The site on this GyrI-like domain-containing protein from Gammaproteobacteria posed a problem of mixed chemistry: tryptophans and aliphatic side chains lay alongside glutamates, glutamines and exposed backbone. A 66-residue minibinder had to cover the nonpolar surface without stranding the polar groups. All structures and binding effects were computed, not measured.

Target sequence: MKPVSIEAIQVHGLVVRTRNVDEMNPETSKIAPLWQQFWQDVAPLLDEQKSQVYGVYYDYESDASGEFNVMAGTDFLTNDNASLKPVTIEKGNYLVFVGKGDMPQTVINTWADIWAYFSADNCEYQRAYTTDFELWKGGDEVHIHIAVK

Starting binder: SRELVRRFFRRFFPNPEESYEELQELYEEVEDAAEDTGDPEEKLRLQLILFLIRAFIGMFGFVLSD

Predicted starting complex, target first:
């Protein structure tokens, strides 16, 4: 598996700031309500032909164990919405984990593979913790991009 | 409208009713595995997987509800 170079990508969306330990508790979880809000408020503003759906992880306090931002967003809106925040997915090198199969099981399995990959004692790459992102391709395919040094 | 949201949702999740039922079964399987493991690192990873499953169950329930 080799990193690929990716140019910067502009995304707009809804944002929460969270940490993994809070996400493991349904009473403090923020990512699930974020996506529910996305489907309610943002999805009607999307263009079926032009808009892609992104999950963006950024502004890491430290590593995956600290606080970070999560955006549920898109690269194209049919009109301006002042309540949506911008983020730039940083130009850089990324390992791209491609999930293909039944949804949403494929997204779950792809994240499980990512966590196992980077937890291995002999892992070849170090995470950069700049911007990480999911690109939802639709149908049976998702690409999860993990920034590496 | 809810019809437009559901149509756009199906572009990413073509069979959401079937997936919703399967997620509930998967949740129980992973929950049992997390309870049974003696390895703290495996338990943590399974708990993160449970979080993802709960997030999808919540999202599908929201989109599919009347």

Each design made replacements in the template, the best binder up to that point, and was compared with it.

## Design 1: Ala55Trp

Here is what Ala55Trp did to the binder: it lowered predicted affinity. Ala55, in helix 3, had touched the target's Ala32, and tryptophan also reached Ile31 and Trp35. The wider contact did not help, perhaps because the rigid indole was hard to accommodate.

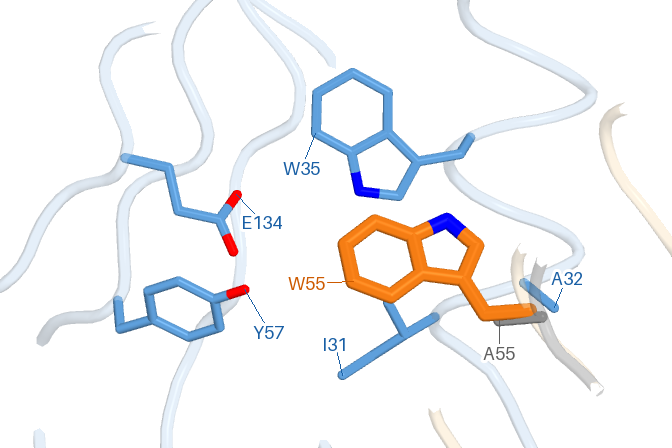
Ala55Trp near target Ile31, Ala32 and Trp35, with the old side chain gray, the new one orange and target residues blue. In every panel, a dashed line is a polar contact in that particular model; the text counts only contacts that most of the models share.

## Design 2: Leu52Ile/Phe56Tyr

Predicted affinity after Leu52Ile/Phe56Tyr stood below the template's. In helix 3, Ile52 kept leucine's target partners, Ile108, Trp111 and Trp115, while Tyr56 kept Pro104, Val107 and Ile108 and added Trp136. Branching near the backbone or a hydroxyl in nonpolar surroundings may have been costly.

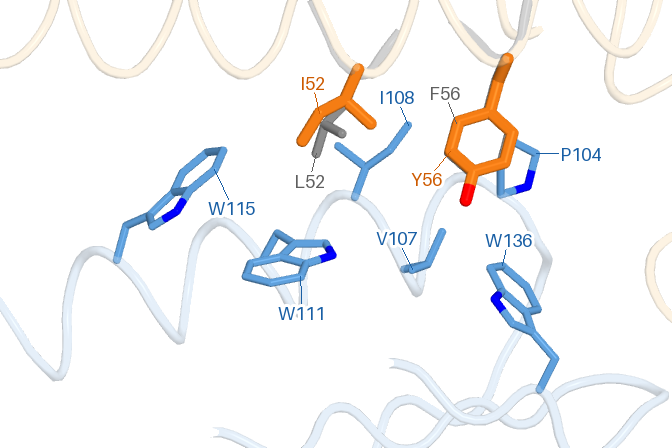
Leu52Ile/Phe56Tyr among target Pro104, Ile108, Trp111, Trp115 and Trp136.

## Design 3: Arg11Met/Val63Asp

Carrying Arg11Met/Val63Asp, the binder formed a far weaker predicted interaction and could not be placed reliably. Arg11, in helix 1, had hydrogen-bonded to the target backbone at Glu48 and Gly139, and Val63 had rested on the target's Trp39. Losing arginine's side-chain donors or putting a carboxylate against an indole could have been responsible.

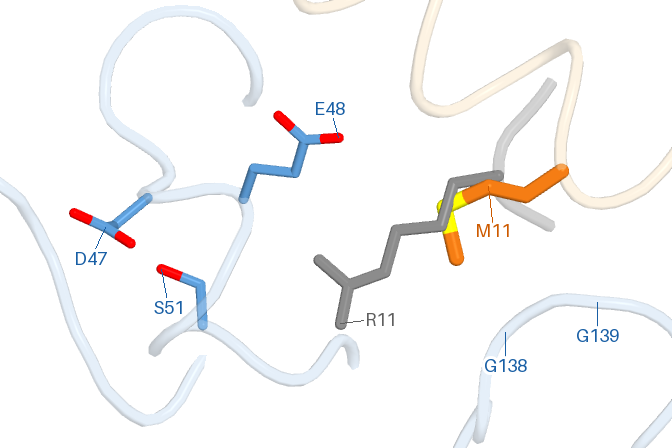
Arg11Met near target Glu48, Ser51 and Gly139.

## Design 4: Phe8Arg

The Phe8Arg complex was predicted to bind more tightly than the template. Phe8, in helix 1, had lain against the target's Trp39, Leu46 and Glu48. Arginine left Trp39 but formed a salt bridge with Glu48 and hydrogen bonds to the backbone of Ala43 and Leu46, and the binder's Leu4 met the target's Pro44. This edge of the site apparently suited a cationic donor better than a ring. The variant became the template.

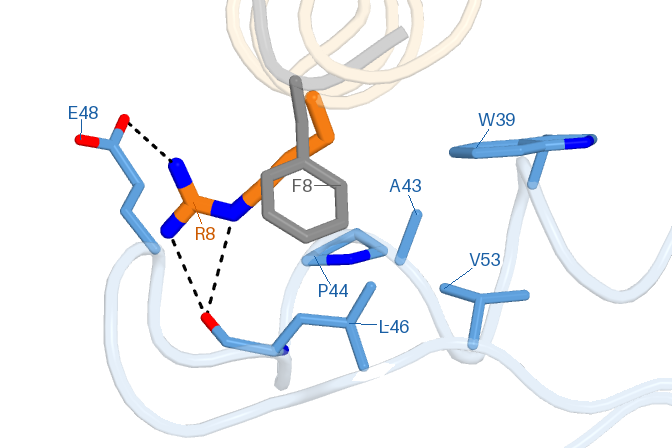
Phe8Arg beside target Trp39, Ala43, Leu46 and Glu48.

## Design 5: Arg8Gly/Phe12Asp

Arg8Gly/Phe12Asp sharply lowered predicted affinity and left the binding arrangement uncertain. Glycine removed the side chain behind Arg8's polar bonds, and aspartate put a charge where Phe12 had met the target's Trp39, Val53, Trp136 and Gly138. Both could also have destabilized helix 1.

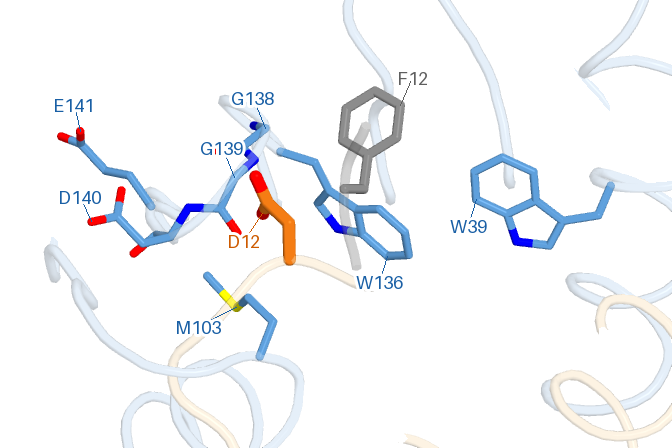
Phe12Asp, laid onto the earlier design's pose, near target Trp39, Trp136 and Gly138.

## Design 6: Phe56Met/Met59Val

Computed affinity after Phe56Met/Met59Val stood about level with the template's. Met56 retained the ring's contacts with target Pro104, Val107 and Ile108, suggesting that aromaticity was dispensable there. Val59 kept the target's Trp35 but lost Trp39, and the binder's Phe13 and Phe60 slipped off Pro104. The template was unchanged.

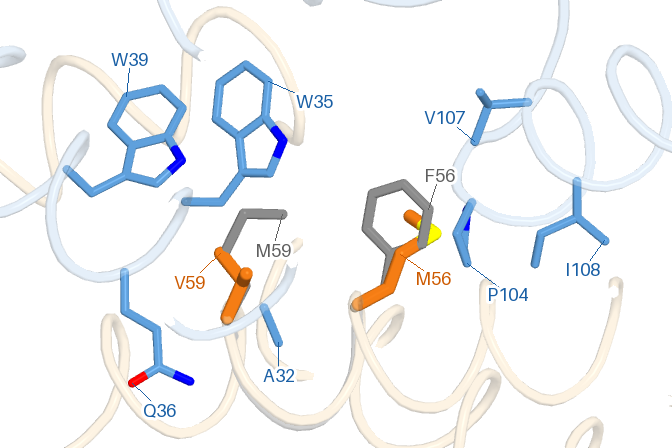
Phe56Met/Met59Val near target Trp35, Trp39, Pro104 and Ile108.

## Design 7: Phe12Tyr/Ala55Lys

With Phe12Tyr/Ala55Lys, the binder formed a stronger predicted interaction than the template. Tyr12 still met the target's Trp39, Val53, Trp136 and Gly138, and Lys55 still touched Ala32, while the binder's Arg11 lost a hydrogen bond to the target's Ser51 backbone. These contacts did not explain the gain, and neither replacement could be credited alone. Both were carried forward.

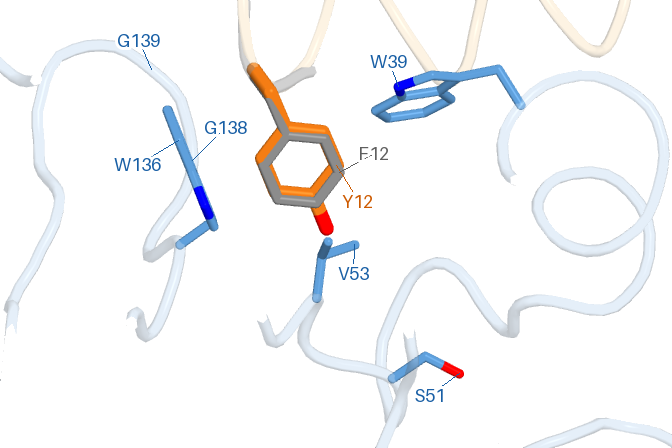
Phe12Tyr among target Trp39, Val53, Trp136 and Gly138.

## Design 8: Gln47Lys

The Gln47Lys complex was modelled as binding about as tightly as the template. Either side chain leaned from helix 3 onto the target's Met24, and the new charge found no partner. The binder's Val63 lost touch with target Trp39. Lysine was not kept.

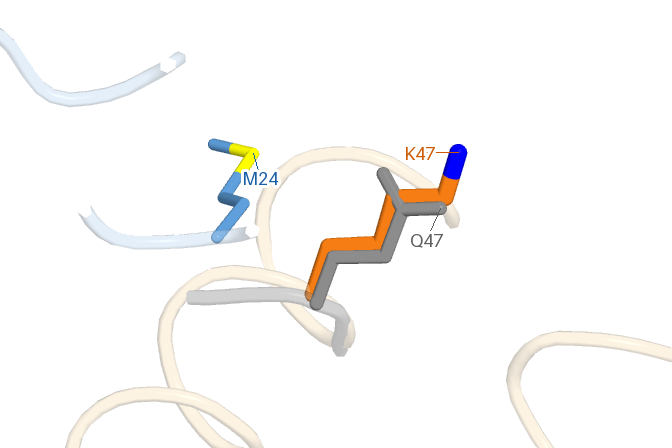
Gln47Lys beside target Met24.

## Design 9: Leu52Ser/Phe62Leu

Here is what Leu52Ser/Phe62Leu did: it greatly lowered predicted affinity. Ser52 reached only the target's Ile108, abandoning Trp111 and Trp115, whereas Leu62 preserved contact with Gln36 and Gln40. The binder's Arg54 also lost a hydrogen bond to the target's Glu23 backbone. An underfilled hydrophobic pocket at position 52 seemed the likeliest cause, though it was not isolated.

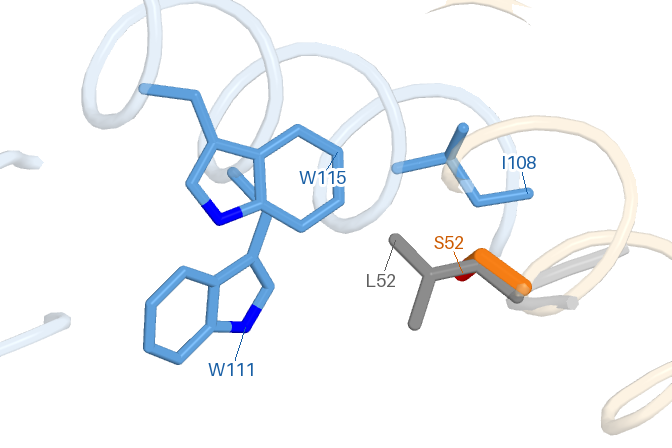
Leu52Ser facing target Ile108, Trp111 and Trp115.

## Design 10: Phe13Tyr/Phe60Ser

Predicted affinity after Phe13Tyr/Phe60Ser fell far below the template's. Tyr13, in the loop after helix 1, kept the target's Met103 and Pro104 but lost Trp136. Ser60 gave up Pro104 and found no lasting partner. A new hydrogen bond from binder Glu22 to target Gln105 apparently could not offset the thinner nonpolar cover.

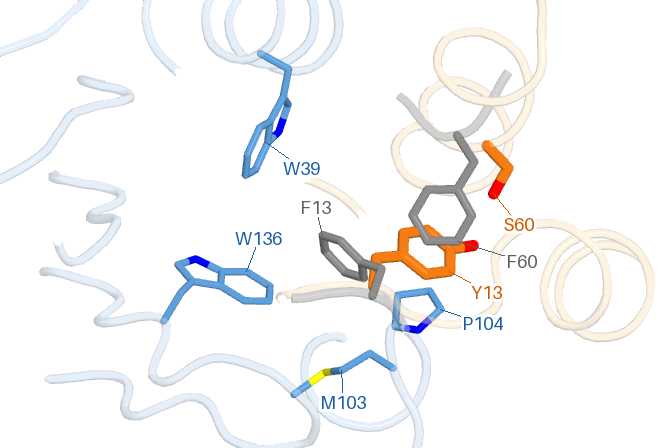
Phe13Tyr/Phe60Ser near target Met103, Pro104 and Trp136.

## Design 11: Pro14His/Phe62Asn

Carrying Pro14His/Phe62Asn, the binder formed a weaker predicted interaction. His14 settled against the target's Gly139, which proline had only grazed, but Asn62 kept just Gln36 and lost Gln40. The cost could have come from a looser loop or the smaller surface at position 62.

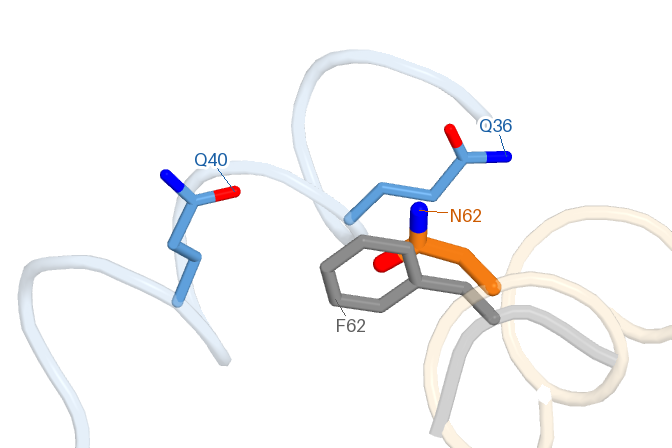
Phe62Asn beside target Gln36 and Gln40.

## Design 12: Phe51Met/Met59Ile

The Phe51Met/Met59Ile complex was predicted to bind more tightly than the template. Met51 kept the target's Glu23 and traded Ile31 for Met24, while Ile59 kept Trp35 and traded Trp39 for Ala32. The binder's Leu44 and Gln47 left Met24, and its Arg7 lost a salt bridge with target Glu48. The pair may have seated helix 3 more snugly, and this variant became the template.

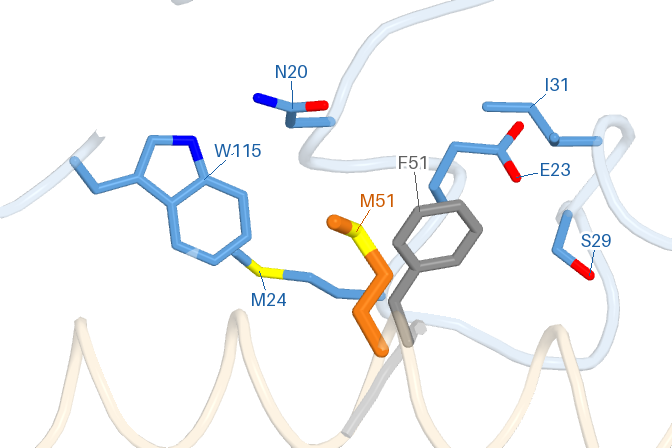
Phe51Met near target Glu23, Met24 and Ile31.

## Design 13: Val5Gln/Arg45Ile

Val5Gln/Arg45Ile left predicted affinity essentially unchanged. Gln5, in helix 1, kept valine's contact with target Trp39 and added Gln40. Ile45 reached the target's Trp115, where arginine had lacked a stable partner. The extra contacts brought no clear benefit, and neither replacement was kept.

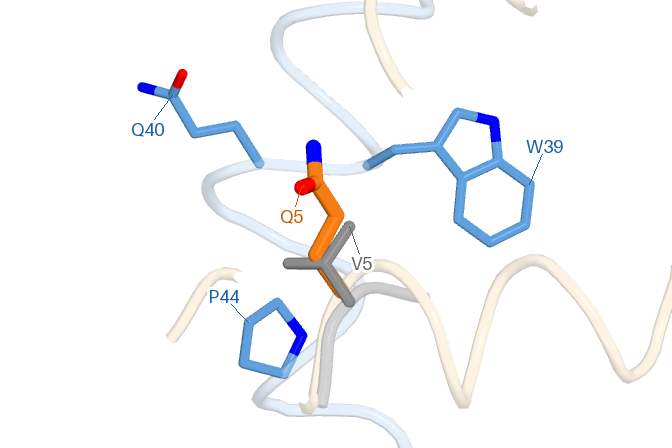
Val5Gln near target Trp39, Gln40 and Pro44.

## Design 14: Ile49Thr

Computed affinity after Ile49Thr stood roughly level with the template's. Ile49, in helix 3, had rested on the target's Ala112, which threonine only brushed. The binder's Arg45 now met target Trp115 and Ala116 and hydrogen-bonded to Ser119, possibly compensating. Isoleucine stayed.

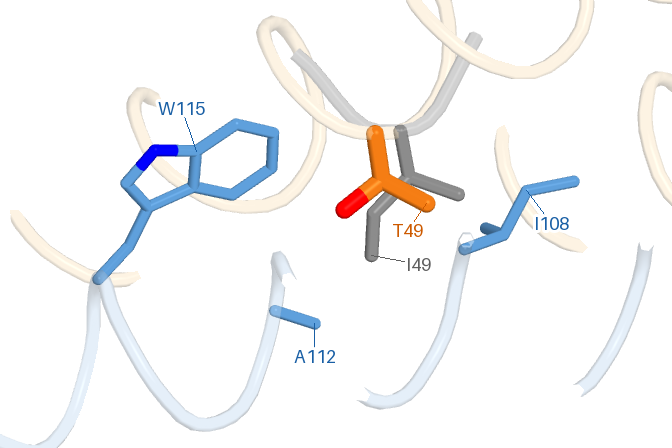
Ile49Thr near target Ile108, Ala112 and Trp115.

## Design 15: Val5Gln/Leu26Tyr

With Val5Gln/Leu26Tyr, the predicted interaction roughly matched the template's. Gln5 again touched the target's Trp39. Tyr26 reached from helix 2 to hydrogen-bond with target Gln105, which leucine had not engaged. Such a peripheral bond may merely have replaced one to water, and the template stood.

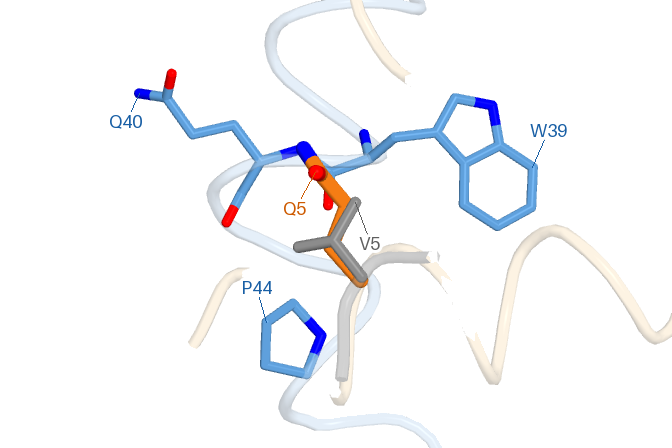
Val5Gln beside target Trp39, Gln40 and Pro44.

## Design 16: Phe9Asp/Phe62Arg

The Phe9Asp/Phe62Arg complex was predicted to bind far less tightly, and its geometry was unreliable. Phe9 had covered the target's Trp39 from helix 1, and Phe62 had spanned Gln36 and Gln40. Both rings gave way to charges, which probably resisted burial against these neutral residues.

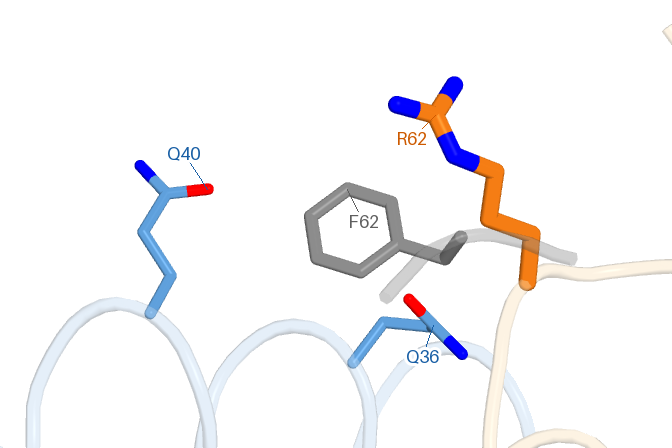
Phe62Arg near target Gln36 and Gln40.

## Design 17: Glu41Lys/Ile49Thr

Here is what Glu41Lys/Ile49Thr did: it kept predicted affinity about the same. Unlike the unengaged glutamate, Lys41 formed a salt bridge with target Asp121 and a hydrogen bond to the Ser119 backbone. Thr49 again only skimmed the target. Solvent exposure may have blunted the new bonds, and the pair was not adopted.

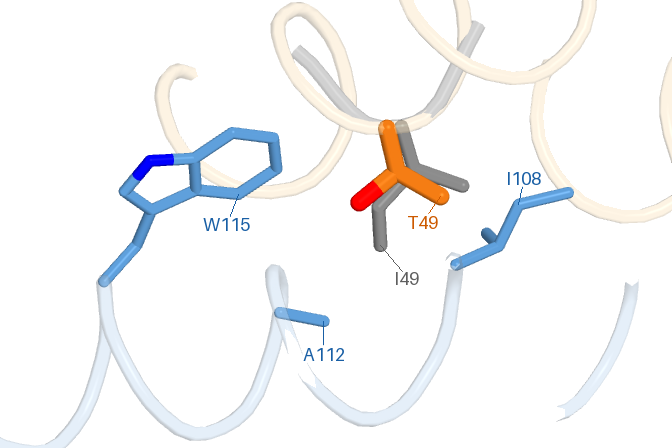
Ile49Thr beside target Ile108, Ala112 and Trp115.

## The best design

Design 12 was the best overall, carrying Phe8Arg/Phe12Tyr/Phe51Met/Ala55Lys/Met59Ile. Its interface was modelled with confidence, and its predicted affinity far exceeded that of the starting binder.

Final binder: SRELVRRRFRRYFPNPEESYEELQELYEEVEDAAEDTGDPEEKLRLQLILMLIRKFIGIFGFVLSD

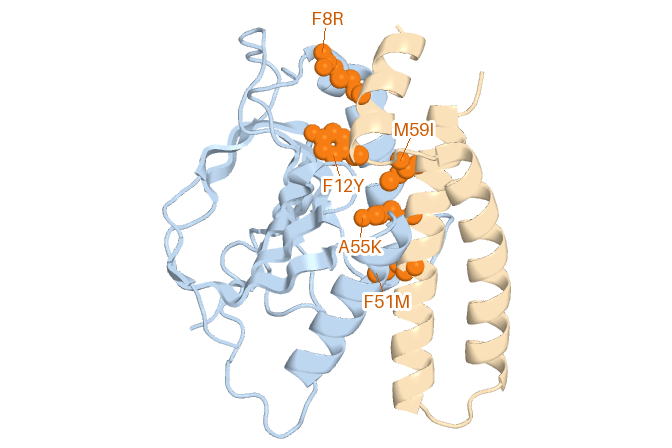
The final complex, with the target pale blue, the binder pale orange and side chains that differ from the start as orange spheres.

## What the target wanted

The predictions favored a hydrophobic core with well-placed polar bonds at its edge. In the core, the binder's Leu52 lay against target Ile108, Trp111 and Trp115, its Phe13, Phe56 and Phe60 surrounded Pro104, and its Phe9, Tyr12 and Val63 covered Trp39. Position 56 also tolerated methionine in a paired replacement. At the edge, arginine at binder position 8, bonding to target Glu48 and nearby backbone, gave the only gain traceable to a single replacement, with Arg11 bonding alongside it.

Tyr12 with Lys55, and Met51 with Ile59, were favored as pairs, while added contacts from binder positions 5, 26, 41 and 45 made little difference. The predictions argued against tryptophan at 55 and, on evidence from pairs only, against serine at 52 or 60, aspartate at 9, 12 or 63, and giving up Phe62.